Researcher: What surface does this binder cover?

Modeller: A largely hydrophobic, helical face of a PRD domain-containing protein from Bacillota. The 72-residue minibinder covers it with its second and third helices and the loop between them. All structures and outcomes here are computed, not measured.

Researcher: The target sequence is: MNTSEKNSYLIIYVLLDFVRYVKELEKAATTEEEQKRIHEQCDLLQNYCGLYLKQTLGEREVSIFLKEIQDLLA

The starting binder, our first parent sequence, is: MEEEFSFEDALELLKDLKENFPNSDSFADELERVASRFRPVLVEKLKNGDDVSEEDLEVLVVFIEIAIDLSQ

Computed backbone of the complex, before any changes:
Amino acid sequence: MNTSEKNSYLIIYVLLDFVRYVKELEKAATTEEEQKRIHEQCDLLQNYCGLYLKQTLGEREVSIFLKEIQDLLA
Amino acid sequence: MEEEFSFEDALELLKDLKENFPNSDSFADELERVASRFRPVLVEKLKNGDDVSEEDLEVLVVFIEIAIDLSQ
């Protein structure tokens, strides 16, 4: 794996960590109102990161990011 | 009372990191250090009832821009 591919994976993991922490906060929310709000913020982060990955690294990297998100949700 | 690590602090650190490009191994560790410092800021903010702001998203963009620079 070349340096460009290593950097791509690094960024995906950094972004996934942000999503992971927000998702854990959503699970820990004590009210339905807070859970819904945090869920919407998590969706915002995922969509924003996915858009930027597509614009900068390409469709391949977006697919990896989405697969890793599916693993977080499982 | 801005005692906590802010988006401005994160942007400043990322700009310093970008200017002081180390080799890729050292750089990756430092990049993850900045991420680990900003992540609690974002989480605490959401915990306190504040939404993700445009500035918070700008921090994430700068992480991506640095990775693009490295991949070139």
């Amino acid at each position: 794996m070349n340096t460009s591919e290593k950097n791509s994976y690094l960024i995906i993991y950094v972004l996934l960590d942000f999503v992971r922490y927000v998702k854990e906060l959503e699970k820990a929310a004590t009210t339905e109102e807070e859970q819904k709000r945090i869920h919407e913020q998590c969706d915002l982060l995922q969509n924003y990161c996915g858009l930027y990955l597509k614009q900068t690294l390409g469709e391949r990297e977006v697919s990896i990011f989405l697969k890793e998100i599916q693993d977080l949700l499982a | 009372m801005e005692e906590e690590f802010s988006f401005e602090d994160a942007l400043e650190l990322l700009k310093d990191l970008k200017e002081n490009f180390p080799n890729s191994d050292s750089f990756a560790d430092e990049l993850e250090r900045v991420a680990s410092r900003f992540r609690p800021v974002l989480v605490e903010k959401l915990k306190n009832g504040d939404d993700v702001s445009e500035e918070d998203l700008e921090v994430l963009v700068v992480f991506i821009e640095i990775a693009i620079d490295l991949s070139q």

Does mutating Ile64 to Pro make a tighter or looser binder?

Modeller: Far looser, by prediction. Ile64, in helix 3, rests against the target's Ile11, Leu15, Tyr52 and Thr56. The variant cannot be placed reliably; proline probably disrupts both the helix and that packing.

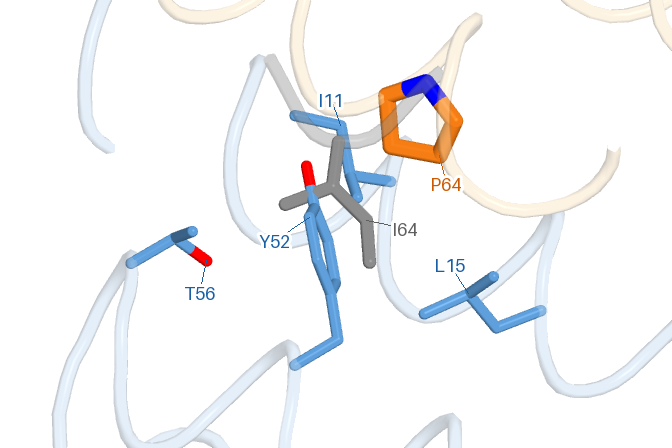
Ile64 to Pro, with the old side chain gray, the new one orange, and target residues Ile11, Leu15, Tyr52 and Thr56 blue. In every panel, a dashed line is a polar contact in that particular model; only those that persist from model to model count as bonds in the text.

Researcher: Sort Val43 to Phe plus Ile68 to Trp: stronger, weaker or unchanged?

Modeller: Much weaker, as modelled. Val43 in helix 2 meets target Tyr21, and Ile68 in helix 3 meets target Thr56. No dependable complex emerges. The rings may be too bulky, but neither mutation can be blamed alone.

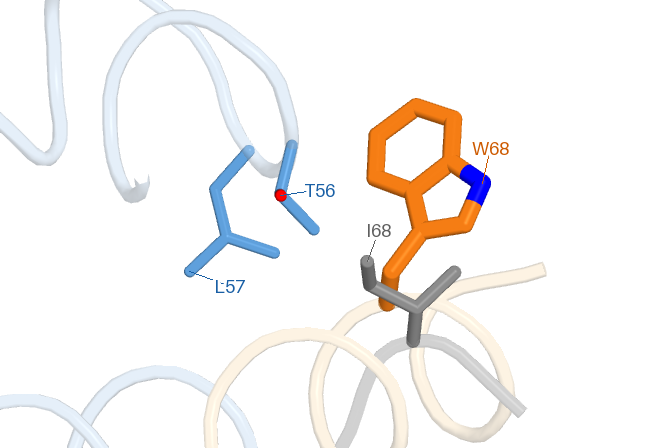
Ile68 to Trp, beside target Thr56 and Leu57.

Researcher: Is the binder's Leu57 to Phe a downgrade?

Modeller: Yes, a predicted downgrade. This helix 3 leucine lies against target Tyr48. The variant's placement is uncertain, so a poorly fitting ring is only a guess.

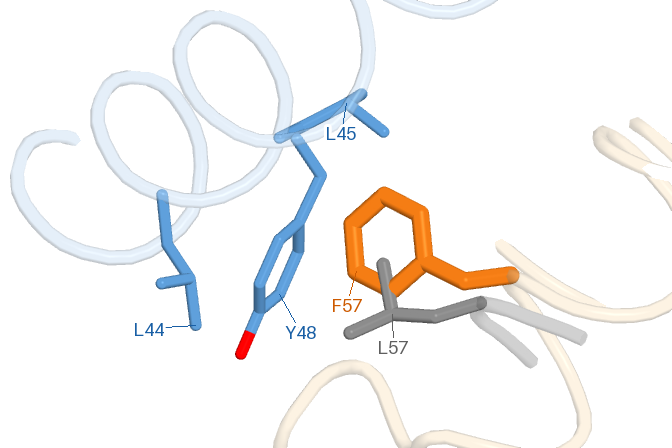
Binder Leu57 to Phe, near target Leu44, Leu45 and Tyr48.

Researcher: Suppose I order Leu57 to Ile. Does it bind better or worse?

Modeller: Worse, in the prediction, again without a trustworthy arrangement. Isoleucine matches leucine in size, which suggests that shape matters beside target Tyr48.

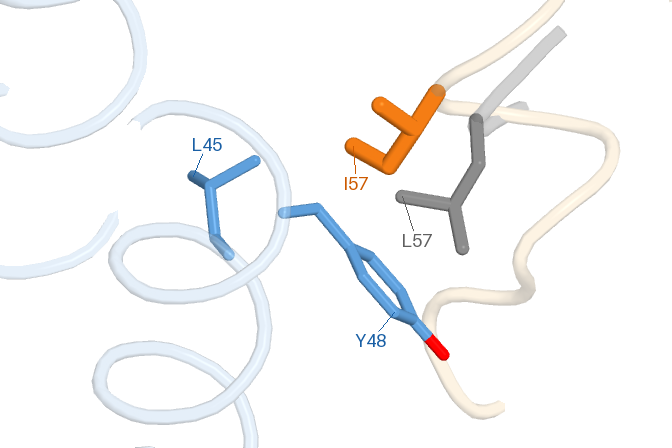
Binder Leu57 to Ile, near target Leu45 and Tyr48.

Researcher: Is Val61 to Ala tighter or looser than the parent sequence?

Modeller: Predicted tighter, and it becomes the parent sequence. Alanine keeps valine's contacts from helix 3 to target Tyr48 and Tyr52. Elsewhere, binder Phe27 gains target Asn7 and Ile11, and binder Leu31 also reaches Ile11. Binder Arg39 loses its salt bridge to target Asp17, and binder Ser71 leaves target Ser4. The smaller side chain may let the helices settle differently.

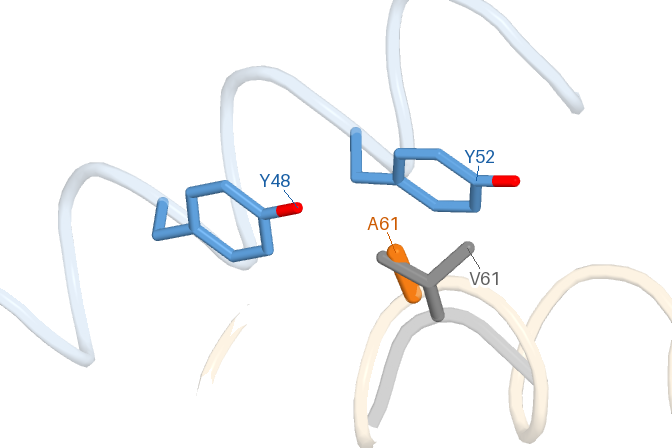
Val61 to Ala, beside target Tyr48 and Tyr52.

Researcher: Where does Ala67 to Val fall: stronger, weaker or unchanged?

Modeller: Far weaker, as computed, so alanine stays. It touches target Ile11 from helix 3, and the variant has no reliable placement. Valine may be hard to accommodate in this particular parent sequence, though the contacts cannot show why.

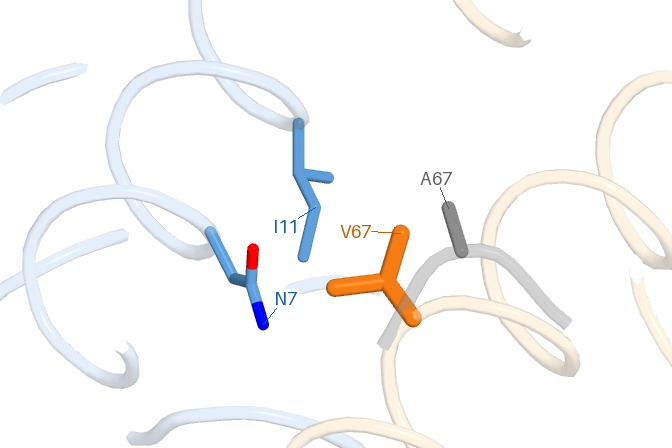
Ala67 to Val, beside target Asn7 and Ile11.

Researcher: Should Phe38 to Tyr count as a downgrade?

Modeller: No, a predicted lateral move, and it is not kept. Either ring reaches target Phe18 from helix 2, with mixed gains and losses elsewhere. The added hydroxyl seems tolerated.

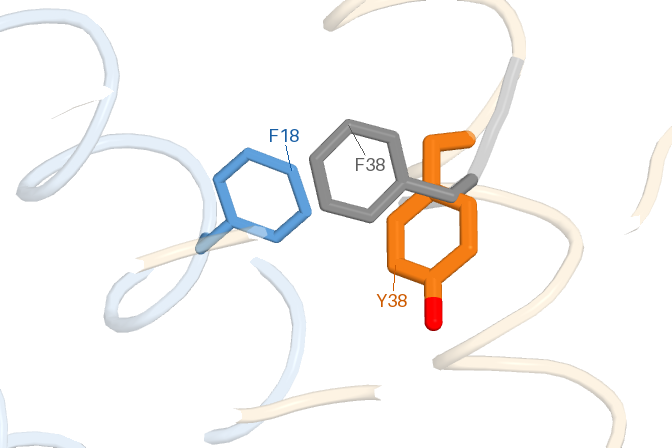
Phe38 to Tyr, beside target Phe18.

Researcher: Would Phe38 to Gln bind better or worse?

Modeller: Predicted binding drops sharply, and no convincing complex forms. Taken with tyrosine, this suggests that target Phe18 needs an aromatic partner, which a flexible, polar amide cannot replace.

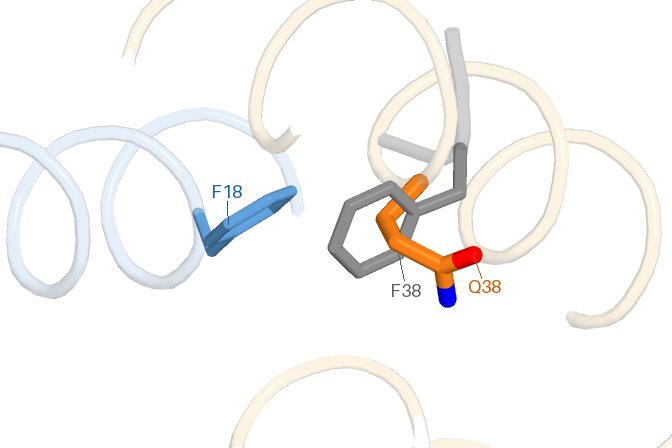
Phe38 to Gln, beside target Phe18.

Researcher: Is Val52 to Ile with Ile68 to Ala tighter or looser?

Modeller: Modelled as tighter, and both carry forward. In the loop, Ile52 keeps the packing and backbone hydrogen bond with target Gln41 but loses target Leu44 and Leu45. Ala68 still touches target Thr56 and Leu57, giving up Ile11. Binder Leu42 also loses target Leu45. These losses do not explain the gain, and neither mutation earns separate credit.

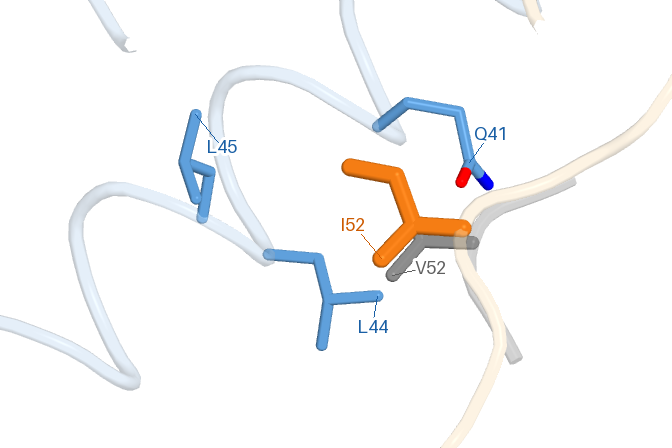
Val52 to Ile, near target Gln41, Leu44 and Leu45.

Researcher: Classify Leu60 to Ile: stronger, weaker or unchanged?

Modeller: No predicted change, so leucine stays. This helix 3 position keeps target Phe18 and Leu45 and adds Tyr48, while binder Leu42 loses Phe18, perhaps an even trade.

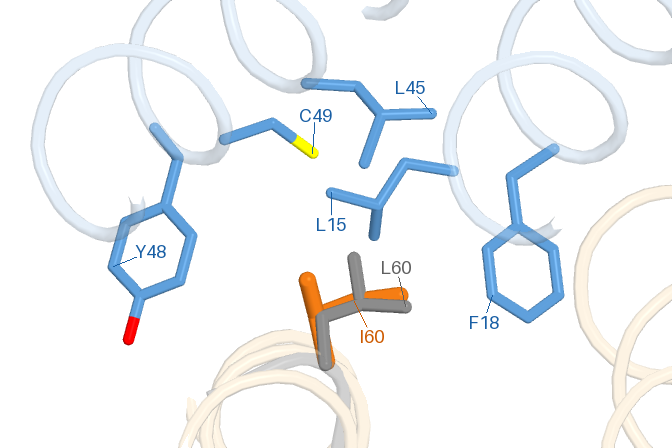
Leu60 to Ile, among target Phe18, Leu45 and Tyr48.

Researcher: Is Ala67 to Val a downgrade from the current parent sequence?

Modeller: No, a predicted upgrade, and it is kept. Valine holds target Ile11 and adds Asn7, while binder Phe27 gains target Leu10 and binder Ile64 gains target Ile11. The two backgrounds differ only at binder positions 52 and 68. Plausibly, shrinking neighbouring residue 68 makes room for valine, although no variant isolates that.

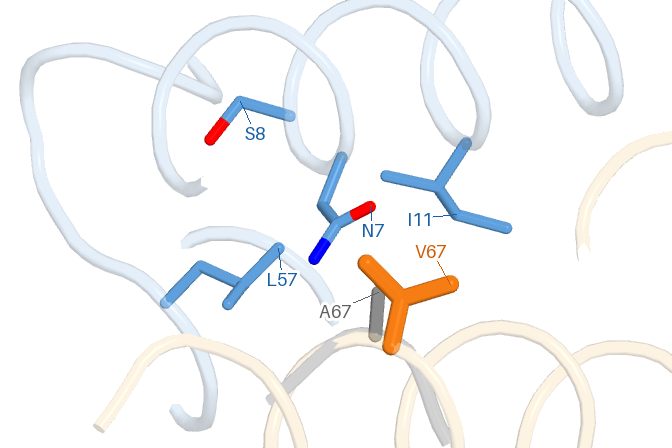
Ala67 to Val, among target Asn7, Ser8, Ile11 and Leu57.

Researcher: If I order Ala35 to Gly, should I expect better or worse binding?

Modeller: Expect worse. Ala35 in helix 2 sits against target Phe18, which glycine hardly reaches. Helix 3 picks up contacts, but the missing methyl and glycine's flexibility probably cost more.

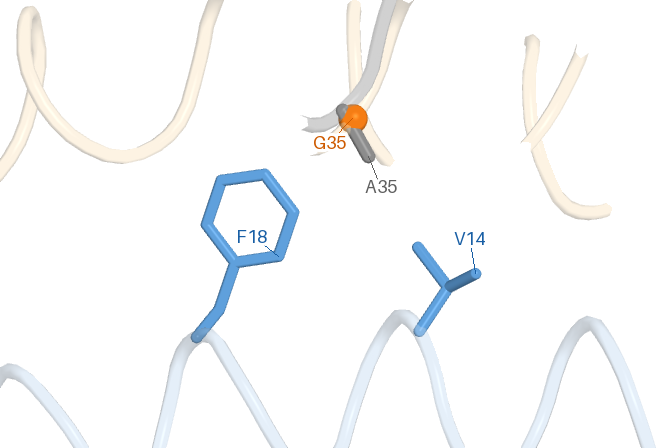
Ala35 to Gly, beside target Val14 and Phe18.

Researcher: Is Glu65 to Asp tighter or looser?

Modeller: Neither; predicted affinity is about level, and glutamate stays. Both acids lie against target Tyr52 from helix 3 and hydrogen-bond to it, so the shorter reach apparently suffices.

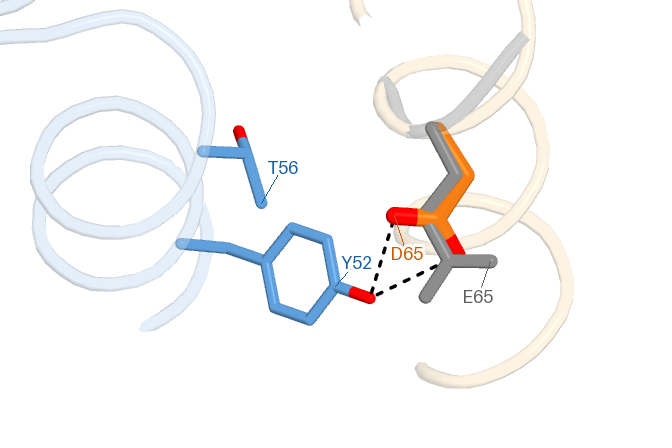
Glu65 to Asp, beside target Tyr52 and Thr56.

Researcher: On this parent sequence, is binder Leu57 to Ile stronger, weaker or unchanged?

Modeller: Weaker again, by prediction. Isoleucine keeps target Tyr48 and adds Tyr52, but binder Ala61 loses Tyr48, among other shifts. Branching next to the backbone may suit this helical position poorly.

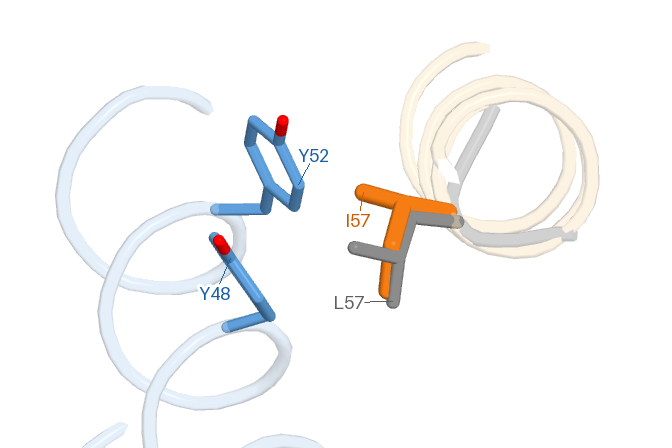
Binder Leu57 to Ile, beside target Tyr48 and Tyr52.

Researcher: Would Leu60 to Ile be a downgrade here?

Modeller: No, essentially a sideways step in the model, and it is not adopted. Isoleucine adds target Leu45 and Tyr48 to leucine's contact with Phe18, while binder Phe63 replaces Leu42 against that ring. Touching more residues need not mean fitting better.

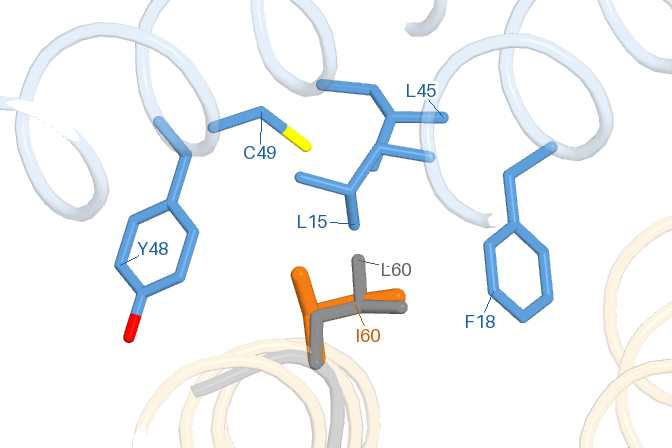
Leu60 to Ile, among target Phe18, Leu45 and Tyr48.

Researcher: I'm considering Asp50 to Glu. Better or worse?

Modeller: About the same, as computed, so aspartate stays. Either loop residue makes a backbone hydrogen bond with target Arg37, which probably makes side-chain length unimportant.

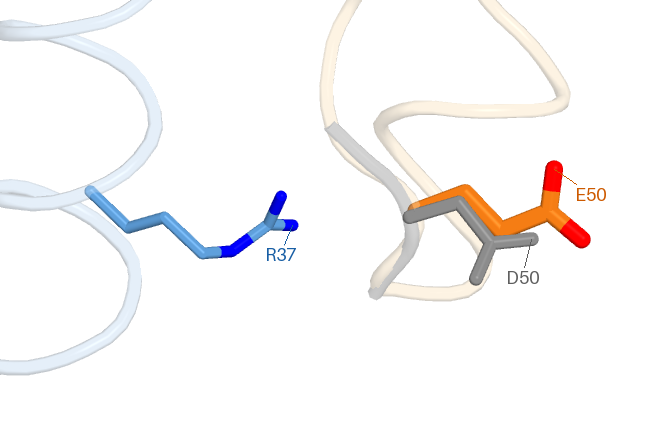
Asp50 to Glu, beside target Arg37.

Researcher: Is Leu31 to Phe tighter or looser?

Modeller: Predicted tighter, and it joins the parent sequence. From helix 2, leucine touches only target Leu10, whereas phenylalanine spans Leu10, Ile11 and Val14. Binder Ala35 replaces Phe63 against Val14, binder Val67 reaches target Leu57, and binder Glu32 no longer sits close to the like-charged target Asp17. The broader ring likely covers this hydrophobic patch more fully.

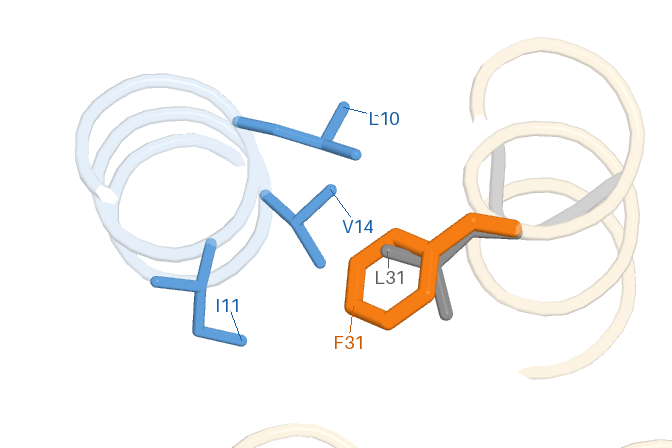
Leu31 to Phe, beside target Leu10, Ile11 and Val14.

Researcher: With that in place, is Asp50 to Glu stronger, weaker or unchanged?

Modeller: Unchanged in the prediction, and not kept. The backbone hydrogen bond with target Arg37 again persists with either side chain.

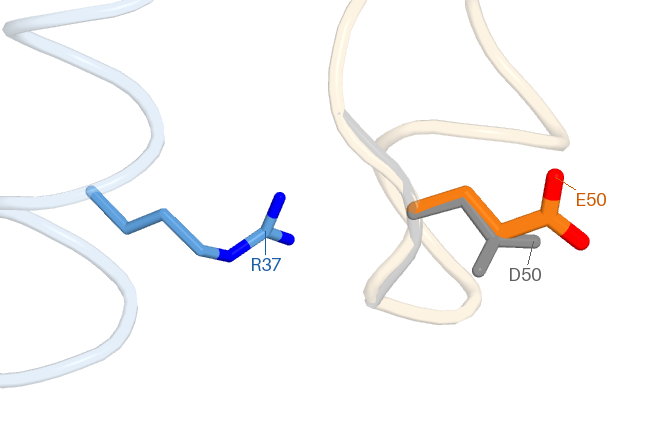
Asp50 to Glu, beside target Arg37.

Researcher: Which design is best overall?

Modeller: The one combining Leu31 to Phe, Val52 to Ile, Val61 to Ala, Ala67 to Val and Ile68 to Ala, which is predicted to bind far better than the start.

Its sequence is: MEEEFSFEDALELLKDLKENFPNSDSFADEFERVASRFRPVLVEKLKNGDDISEEDLEVLAVFIEIVADLSQ

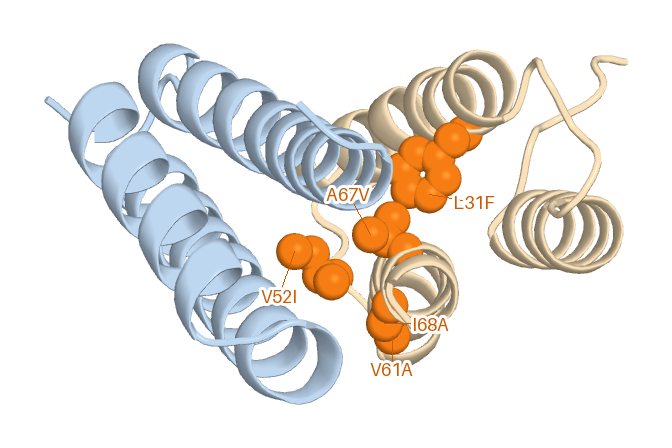
The final complex, with the target pale blue, the binder pale orange and the mutated side chains as orange spheres.

Researcher: What does this target want from a binder?

Modeller: The predictions favor closely fitted hydrophobic side chains with polar contacts alongside. On helix 2, that means Phe31 over target Leu10, Ile11 and Val14, alanine at 35, and an aromatic ring at 38 against target Phe18. Binder Arg39 and Asp51 form salt bridges with target Asp17 and Arg37 respectively, though no variant tests them, and the loop makes backbone hydrogen bonds with target Arg37 and Gln41.

On helix 3, they favor Leu57 against target Tyr48, a small Ala61 against target Tyr48 and Tyr52, and Ile64 reaching target Ile11, Leu15, Tyr52 and Leu53. Val67 helps only in the background carrying Ile52 and Ala68, so a mutation can deserve another look after its neighbours change.

They disfavor Pro64, Gly35, Gln38, Phe or Ile at binder position 57, and Phe43 paired with Trp68. The conservative swaps at binder positions 50, 60 and 65 bring no predicted gain.